Nanobody variants against a bacterial HicB-like antitoxin

The target was a bacterial HicB-like antitoxin of toxin-antitoxin system domain-containing protein.

Target sequence: MKRIIQFHISKGDKYYTAEGVDLPVVTQGKTLDELAVNIQEAVDLHLEGENPADFDIAPNPSVLMNFELPQIHA

Starting nanobody, numbered sequentially along the chain: EVQLVESGGGLVQPGGSLTLSCAASGFLSPSEAMAWYRQAPGKKRELVAGILYGGLTLYMDSVKGRFTISRDNAKNSVYLQMNSLRAEDTAVYYCATAKMLHLGGRDPPNALWGQGTLVTVSS

Modelled complex:
């Protein structure tokens, strides 16, 4: 079972967006703090009334926010 | 206070196309995703496609490659271009807003819903 749920994070003009790597869930936030709260709520709604084991998810999963910064200075 | 008004439903032949439109009357926060759901008789309402303010989309698997969602943020409007329609696409289609998009689970709490527009795909 997965103990870590991964989201790919990107920054648009006004909002950070989060797209689940292994879950069909997307959300957004103005700040990374707001985005983290929204990710947790979105996962809870996706799993509401469900058994997380049916999605290969451990009972108390953590979330990993993958945010690749495109800036390269060599 | 915000109302969603759908249009564009109708009767089409299999393989045909329709464009659904939805406009929000009033202010819609950029934090709101816009989405299309559908409900066939006797079935659970399900997310068809949704789009964030910045353009990130989520589609149900059965419509990928056939349906395209887009939004016009200046007009607070969302569109669903439906191509290669099949009999199983027959449903009432609802415009909705929500903070987030997810396939499966329950309908988002505190979502706004339009009244729905009927799409019938029949030979």
């Amino acid at each position: 079972m997965k103990r870590i749920i991964q989201f790919h994070i990107s920054k648009g003009d006004k909002y950070y967006t989060a797209e689940g790597v292994d879950l069909p869930v997307v959300t957004q936030g103005k700040t990374l703090d707001e985005l983290a709260v929204n990710i947790q709520e979105a996962v809870d709604l996706h799993l509401e009334g469900e058994n997380p084991a049916d999605f290969d998810i451990a009972p108390n999963p953590s979330v990993l926010m993958n945010f690749e910064l495109p800036q390269i200075h060599a | 206070e915000v109302q969603l008004v759908e249009s564009g439903g109708g009767l089409v032949q299999p393989g045909g196309s329709l464009t659904l439109s939805c406009a929000a009357s009033g202010f819609l926060s950029p934090s709101e995703a816009m989405a299309w759901y559908r409900q066939a008789p006797g079935k659970k309402r399900e997310l068809v496609a949704g789009i964030l303010y910045g353009g990130l989309t989520l589609y149900m698997d059965s419509v990928k490659g056939r349906f395209t969602i887009s939004r016009d943020n200046a007009k607070n409007s969302v569109y669903l271009q439906m191509n290669s329609l099949r009999a199983e696409d027959t449903a009432v289609y609802y415009c909705a807003t929500a903070k987030m998009l997810h396939l499966g689970g329950r309908d988002p709490p505190n979502a706004l819903w339009g009244q729905g527009t009927l799409v019938t795909v029949s030979s």

All structures and binding outcomes here were computed predictions, not laboratory measurements.

The first round combined L52I and H102S. The binder's Leu52, in CDR2, lay against target Thr17, Val26 and Gln28, and its His102, in CDR3, against target Leu45 and His46. The variant was predicted to associate about as readily as the starting design, which remained the parent. Ile52 lost Val26, while Ser102 exchanged packing for a hydrogen bond to His46, which may have offset the losses.

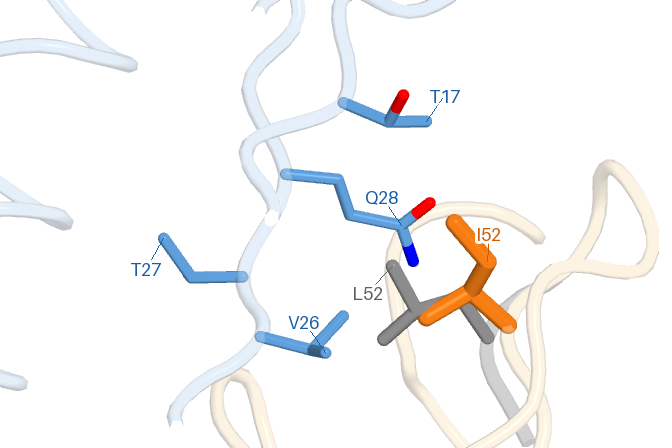
L52I beside target Thr17, Val26, Thr27 and Gln28, with the old side chain gray, the new one orange and target residues blue. The close-ups each come from a single predicted structure, whose polar contacts are dashed; the discussion ignores those that don't recur across predictions.

R106Q changed a CDR3 arginine that formed a salt bridge with target Glu48. The variant showed greatly reduced predicted binding and was dropped. It could not be placed reliably on the target, so its contacts were unknown. This parent may have depended on the charge pair to anchor CDR3.

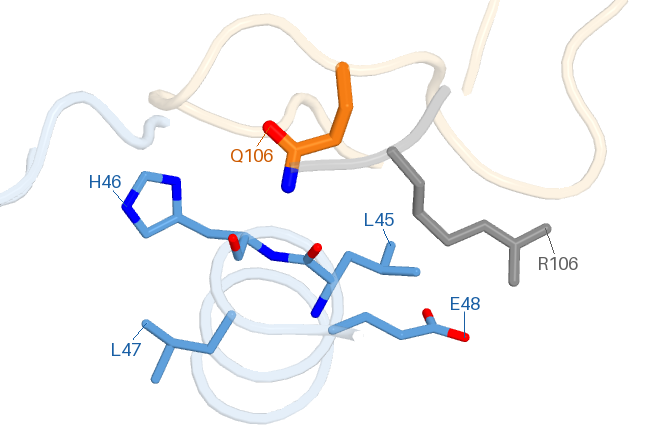
R106Q laid onto the parent's pose, near target Leu45, His46, Leu47 and Glu48.

L103V shortened a CDR3 leucine that rested on target Pro24 and hydrogen-bonded through its backbone to Pro24 and His46. Predicted affinity stood above that of the parent, and the mutation was carried forward. Val103 made the same contacts, so these did not explain the gain.

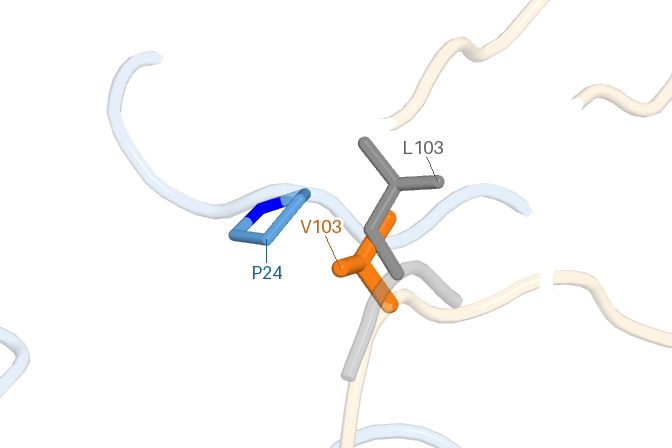
L103V beside target Pro24.

G104A added a methyl group to a CDR3 glycine that only grazed target Leu45, His46 and Glu50. The modelled outcome for engagement was a large loss, and glycine stayed. Ala104 merely brushed His46, while the binder's Val103 and Arg106 lost backbone hydrogen bonds to target His46 and Leu45, respectively. Glycine probably allowed a loop shape that a side chain disfavored.

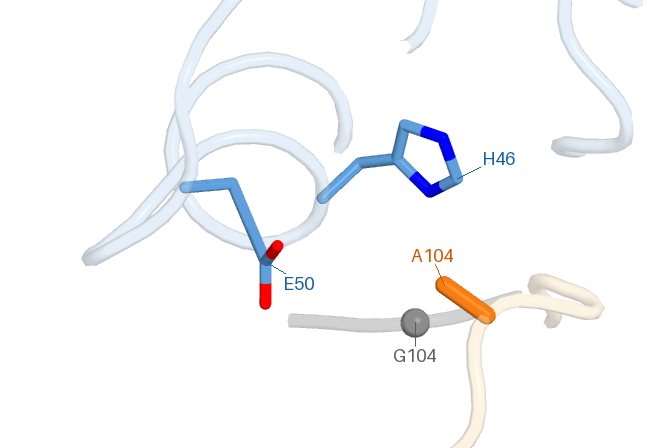
G104A near target His46 and Glu50.

The next round paired G104L, at the same glycine, with L101M. In CDR3, Leu101 lay on target Val26, and their backbones shared a hydrogen bond. The pair was predicted to be strongly detrimental and was discarded. No reliable binding arrangement emerged. Losing the glycine might have sufficed, given G104A, but the methionine's effect could not be separated.

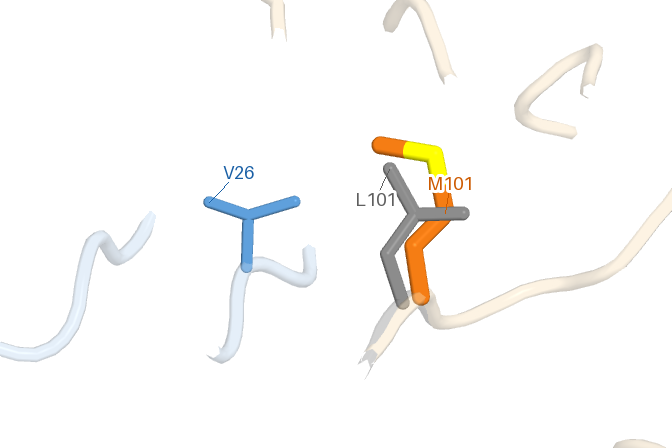
L101M beside target Val26.

G105W replaced the adjacent CDR3 glycine, whose backbone hydrogen-bonded to target His46 and Glu50. The variant was expected to associate far less readily than the parent and was set aside. Trp105 gave up those bonds and settled on target Ala42 and Leu45, while the binder's Met100 and His102 lost contact with Leu45. The bulky ring apparently competed for an already occupied helix surface.

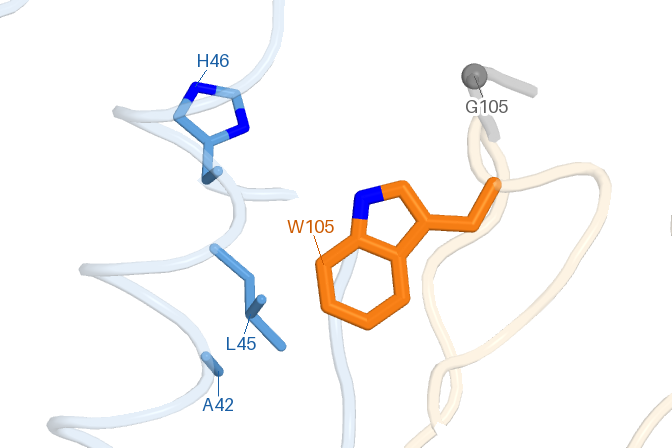
G105W near target Ala42, Leu45 and His46, with the parent laid onto the new pose.

S31D and G54E came together. In CDR1, Ser31 touched target Tyr15 and bonded through its backbone to Gln28; in CDR2, Gly54 had no lasting contact. The variant showed improved predicted binding and became the parent. Asp31 added hydrogen bonding to Tyr15. Glu54 reached target Gly12 and Thr17 and bonded to the backbone of Asp13, Lys14 and Tyr15, despite Asp13's like charge. The binder's Tyr53 also gained contact with Lys14 and Tyr15. Carboxylates accept hydrogen bonds well from backbone amides, so gripping this target loop plausibly helped, though neither mutation was tested alone.

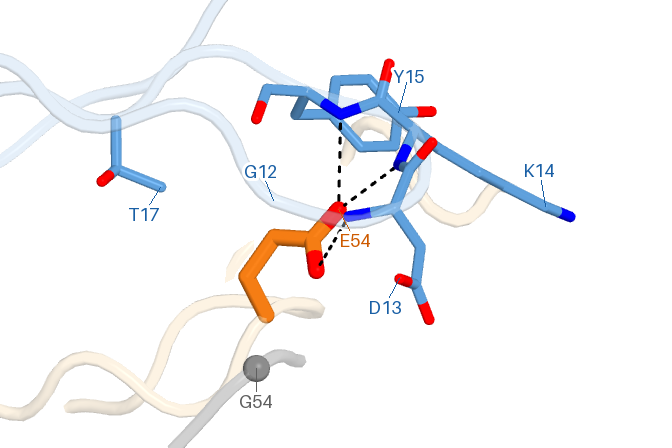
G54E beside target Gly12, Asp13, Lys14, Tyr15 and Thr17.

P30D and D31L altered neighboring CDR1 residues, both of which touched target Tyr15 and made backbone hydrogen bonds to Gln28. Computed affinity rose above the parent's, and both mutations were kept. Asp30 took over hydrogen bonding to Tyr15 and formed a salt bridge with target Lys14, while Leu31 spread across target Tyr15, Gln28, Gly29 and Lys30. Together they seemed to position the acid better and bury more surface.

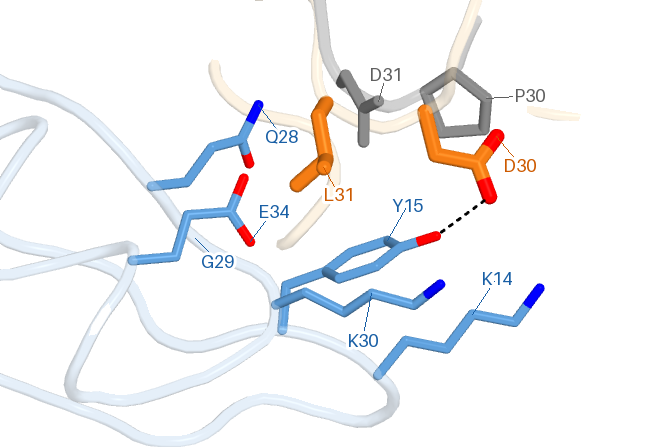
P30D and D31L among target Lys14, Tyr15, Gln28, Gly29, Lys30 and Glu34.

Y53E was paired with K99S. In CDR2, Tyr53 leaned on target Lys14 and Tyr15; in CDR3, Lys99 touched target Asn38 and formed a salt bridge with Glu41. The predicted result for engagement was a large loss, leaving the parent in place. Glu53 kept Tyr15 but not Lys14, Ser99 retained only a backbone bond to target Thr27, and the binder's Asp30 lost its pairing with Lys14. The broken salt bridges probably mattered, but neither mutation could be singled out.

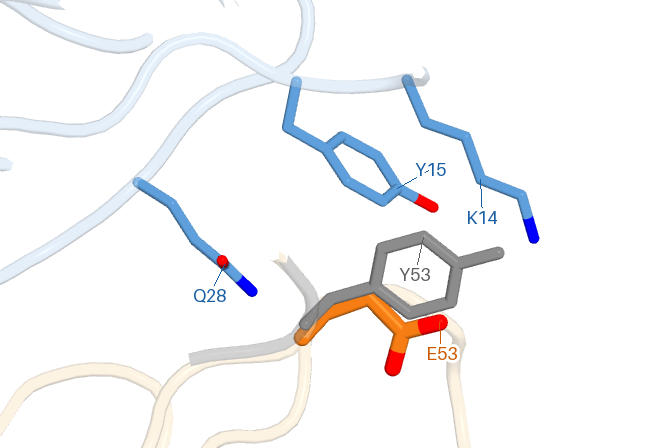
Y53E near target Lys14, Tyr15 and Gln28.

E54H exchanged the CDR2 glutamate that bonded to the backbone of target Asp13, Lys14 and Tyr15. The computed verdict was strongly detrimental, and glutamate stayed. His54 only skimmed target Tyr15 and Gln28, suggesting that its rigid ring could not present an acceptor where the loop needed one.

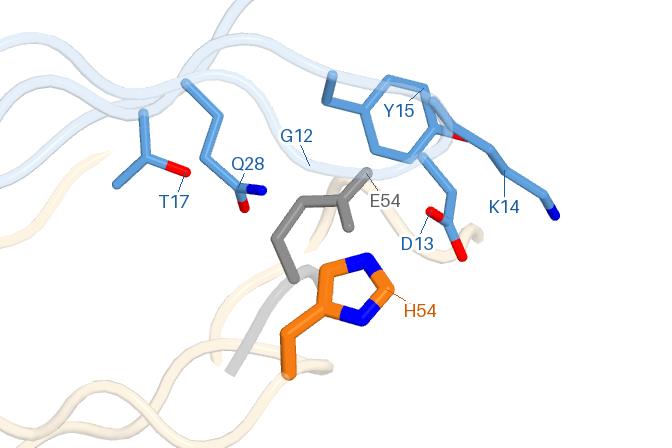
E54H near target Gly12 through Tyr15, Thr17 and Gln28.

L101R put a charge in place of the CDR3 leucine paired with target Val26. The variant was predicted to associate much less readily and was not kept. Arg101 instead bonded to target Thr27, Gln28 and Asn38 and formed a salt bridge with Glu41, while the binder's Asp30 lost target Lys14 and Tyr15. Arginine likely suited the nonpolar site poorly, and its new contacts came with a shifted pose that sacrificed existing ones.

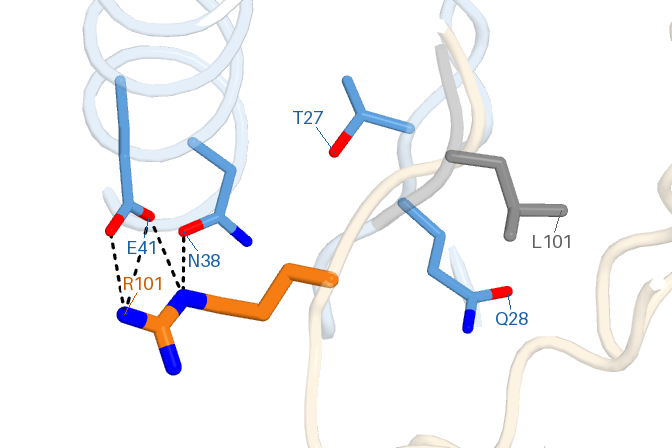
L101R near target Thr27, Gln28, Asn38 and Glu41, with the parent laid onto the new pose.

E32A trimmed a CDR1 glutamate that scarcely reached target Gln28. The variant showed essentially unchanged predicted binding, and the parent was retained. Ala32 was equally peripheral, so this side chain probably contributed little.

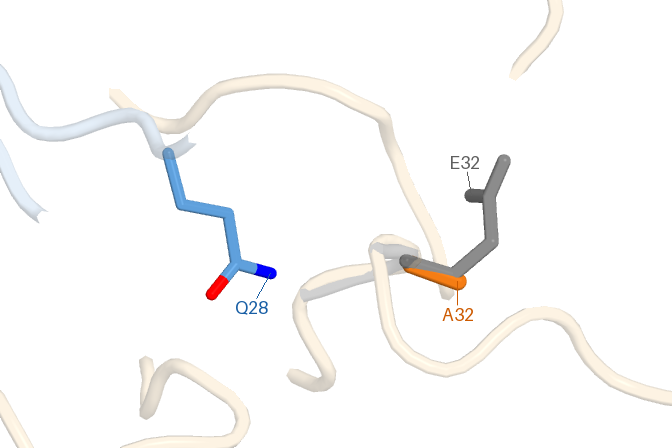
E32A near target Gln28.

E54D shortened the binder's glutamate at the target's Asp13 to Tyr15 loop, while P108A replaced a CDR3 proline that grazed target Leu45. Modelled affinity fell far below the parent's, and both were dropped. Asp54 lost the loop hydrogen bonds, and Ala108 made no persistent contact. Aspartate probably lacked the necessary reach despite keeping the charge, although removing proline might also have loosened CDR3.

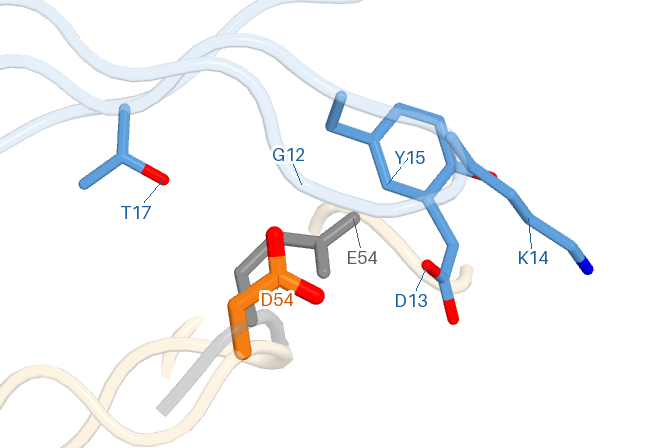
E54D near target Gly12 through Tyr15 and Thr17.

E54Q neutralized that same glutamate, alongside M100S in CDR3, where methionine covered target Asn38, Glu41, Ala42 and Leu45. The predicted outcome for engagement was no appreciable change, so the parent stayed. Gln54 still bonded to the backbone of target Lys14 and Tyr15, suggesting that length and hydrogen bonding mattered more than charge. Ser100 left the helix for a hydrogen bond to target Thr27, and the binder's Val103 and Gly105 gained backbone bonds to target His46. Gains and losses may have cancelled.

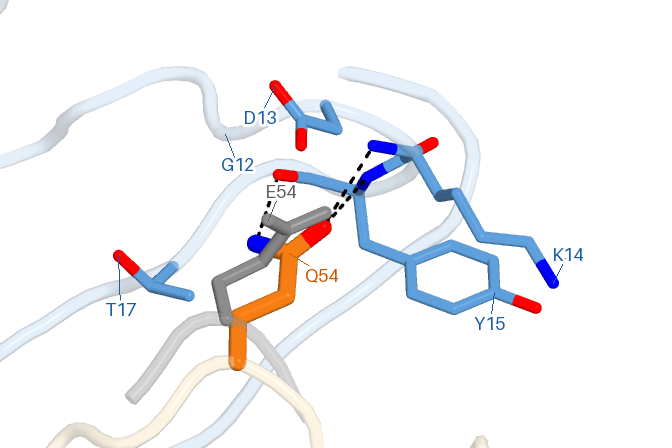
E54Q near target Gly12 through Tyr15 and Thr17.

R106Q was tried again on the current parent, whose Arg106 still formed a salt bridge with target Glu48. This time it was predicted to be inconsequential, and arginine was retained. Gln106 touched Glu48 without the charge pair. The contacts acquired by CDR1 and CDR2 since the earlier attempt may have made that bridge dispensable.

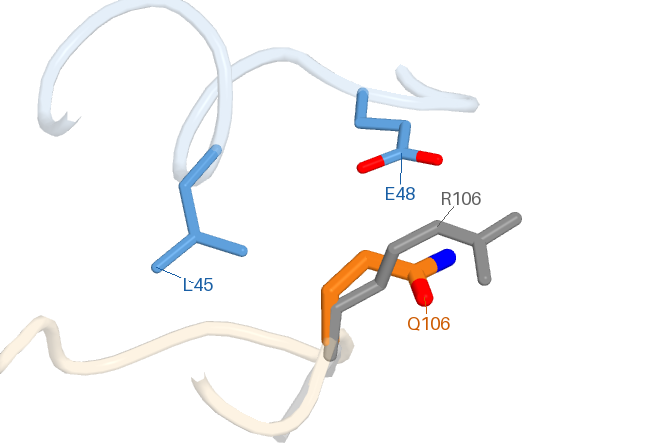
R106Q near target Leu45 and Glu48.

Y53I and P109E changed the CDR2 tyrosine lying on target Lys14 and Tyr15 and a CDR3 proline lying on target Leu45. The variant was expected to associate less readily than the parent and was not adopted. Ile53 kept only Tyr15, and Glu109 found no stable partner. Lost packing at either site could have been responsible.

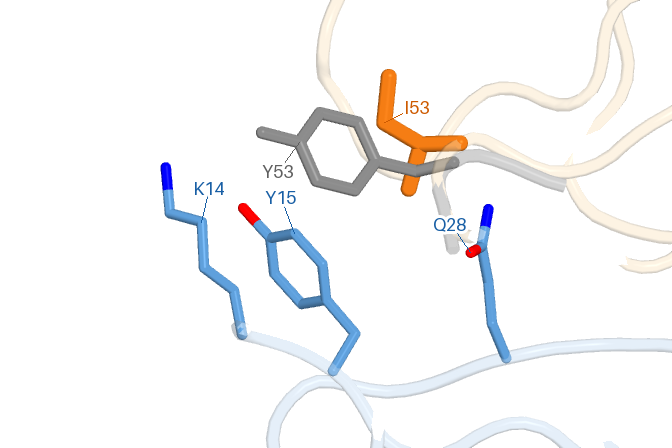
Y53I near target Lys14, Tyr15 and Gln28.

The best design overall carried P30D, S31L, G54E and L103V. Its predicted binding was far better than that of the start, and its interface was modelled with confidence.

Its sequence: EVQLVESGGGLVQPGGSLTLSCAASGFLSDLEAMAWYRQAPGKKRELVAGILYEGLTLYMDSVKGRFTISRDNAKNSVYLQMNSLRAEDTAVYYCATAKMLHVGGRDPPNALWGQGTLVTVSS

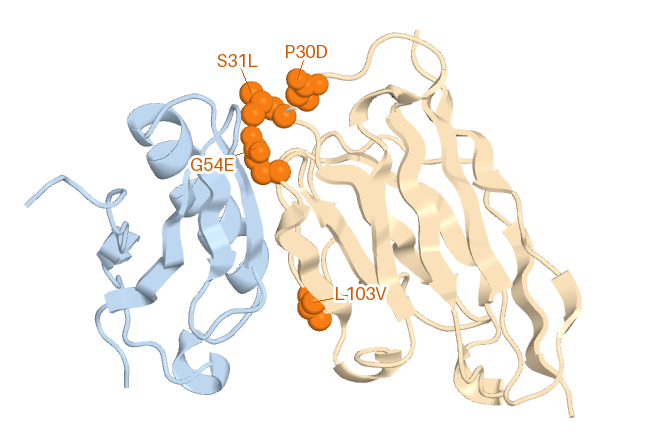
The whole final complex, with the target pale blue, the binder pale orange and side chains that differ from the start as orange spheres.

The predictions favored a binder that held the target's Gly12 to Tyr15 loop, its strand around Val26 and its helix around Leu45 together. At the loop, they favored an acid at binder position 30 together with leucine at 31, and a long hydrogen-bond acceptor at 54, glutamate or possibly glutamine. Along the strand, they favored nonpolar residues with their backbone pairing intact: leucine at 101 on target Val26 and valine at 103 on the adjoining Pro24. The binder's Leu52, Leu56 and Leu58 covered the same area, though the last two were never varied. Tyrosine at 53, lysine at 99 opposite target Glu41 and proline at 109 appeared worth keeping, on evidence from paired mutations only, whereas the need for Arg106 depended on the parent. The predictions disfavored replacing the binder's Gly104, adding bulk at 105, putting arginine at 101, and placing a shorter or ring-shaped side chain at 54 in place of glutamate.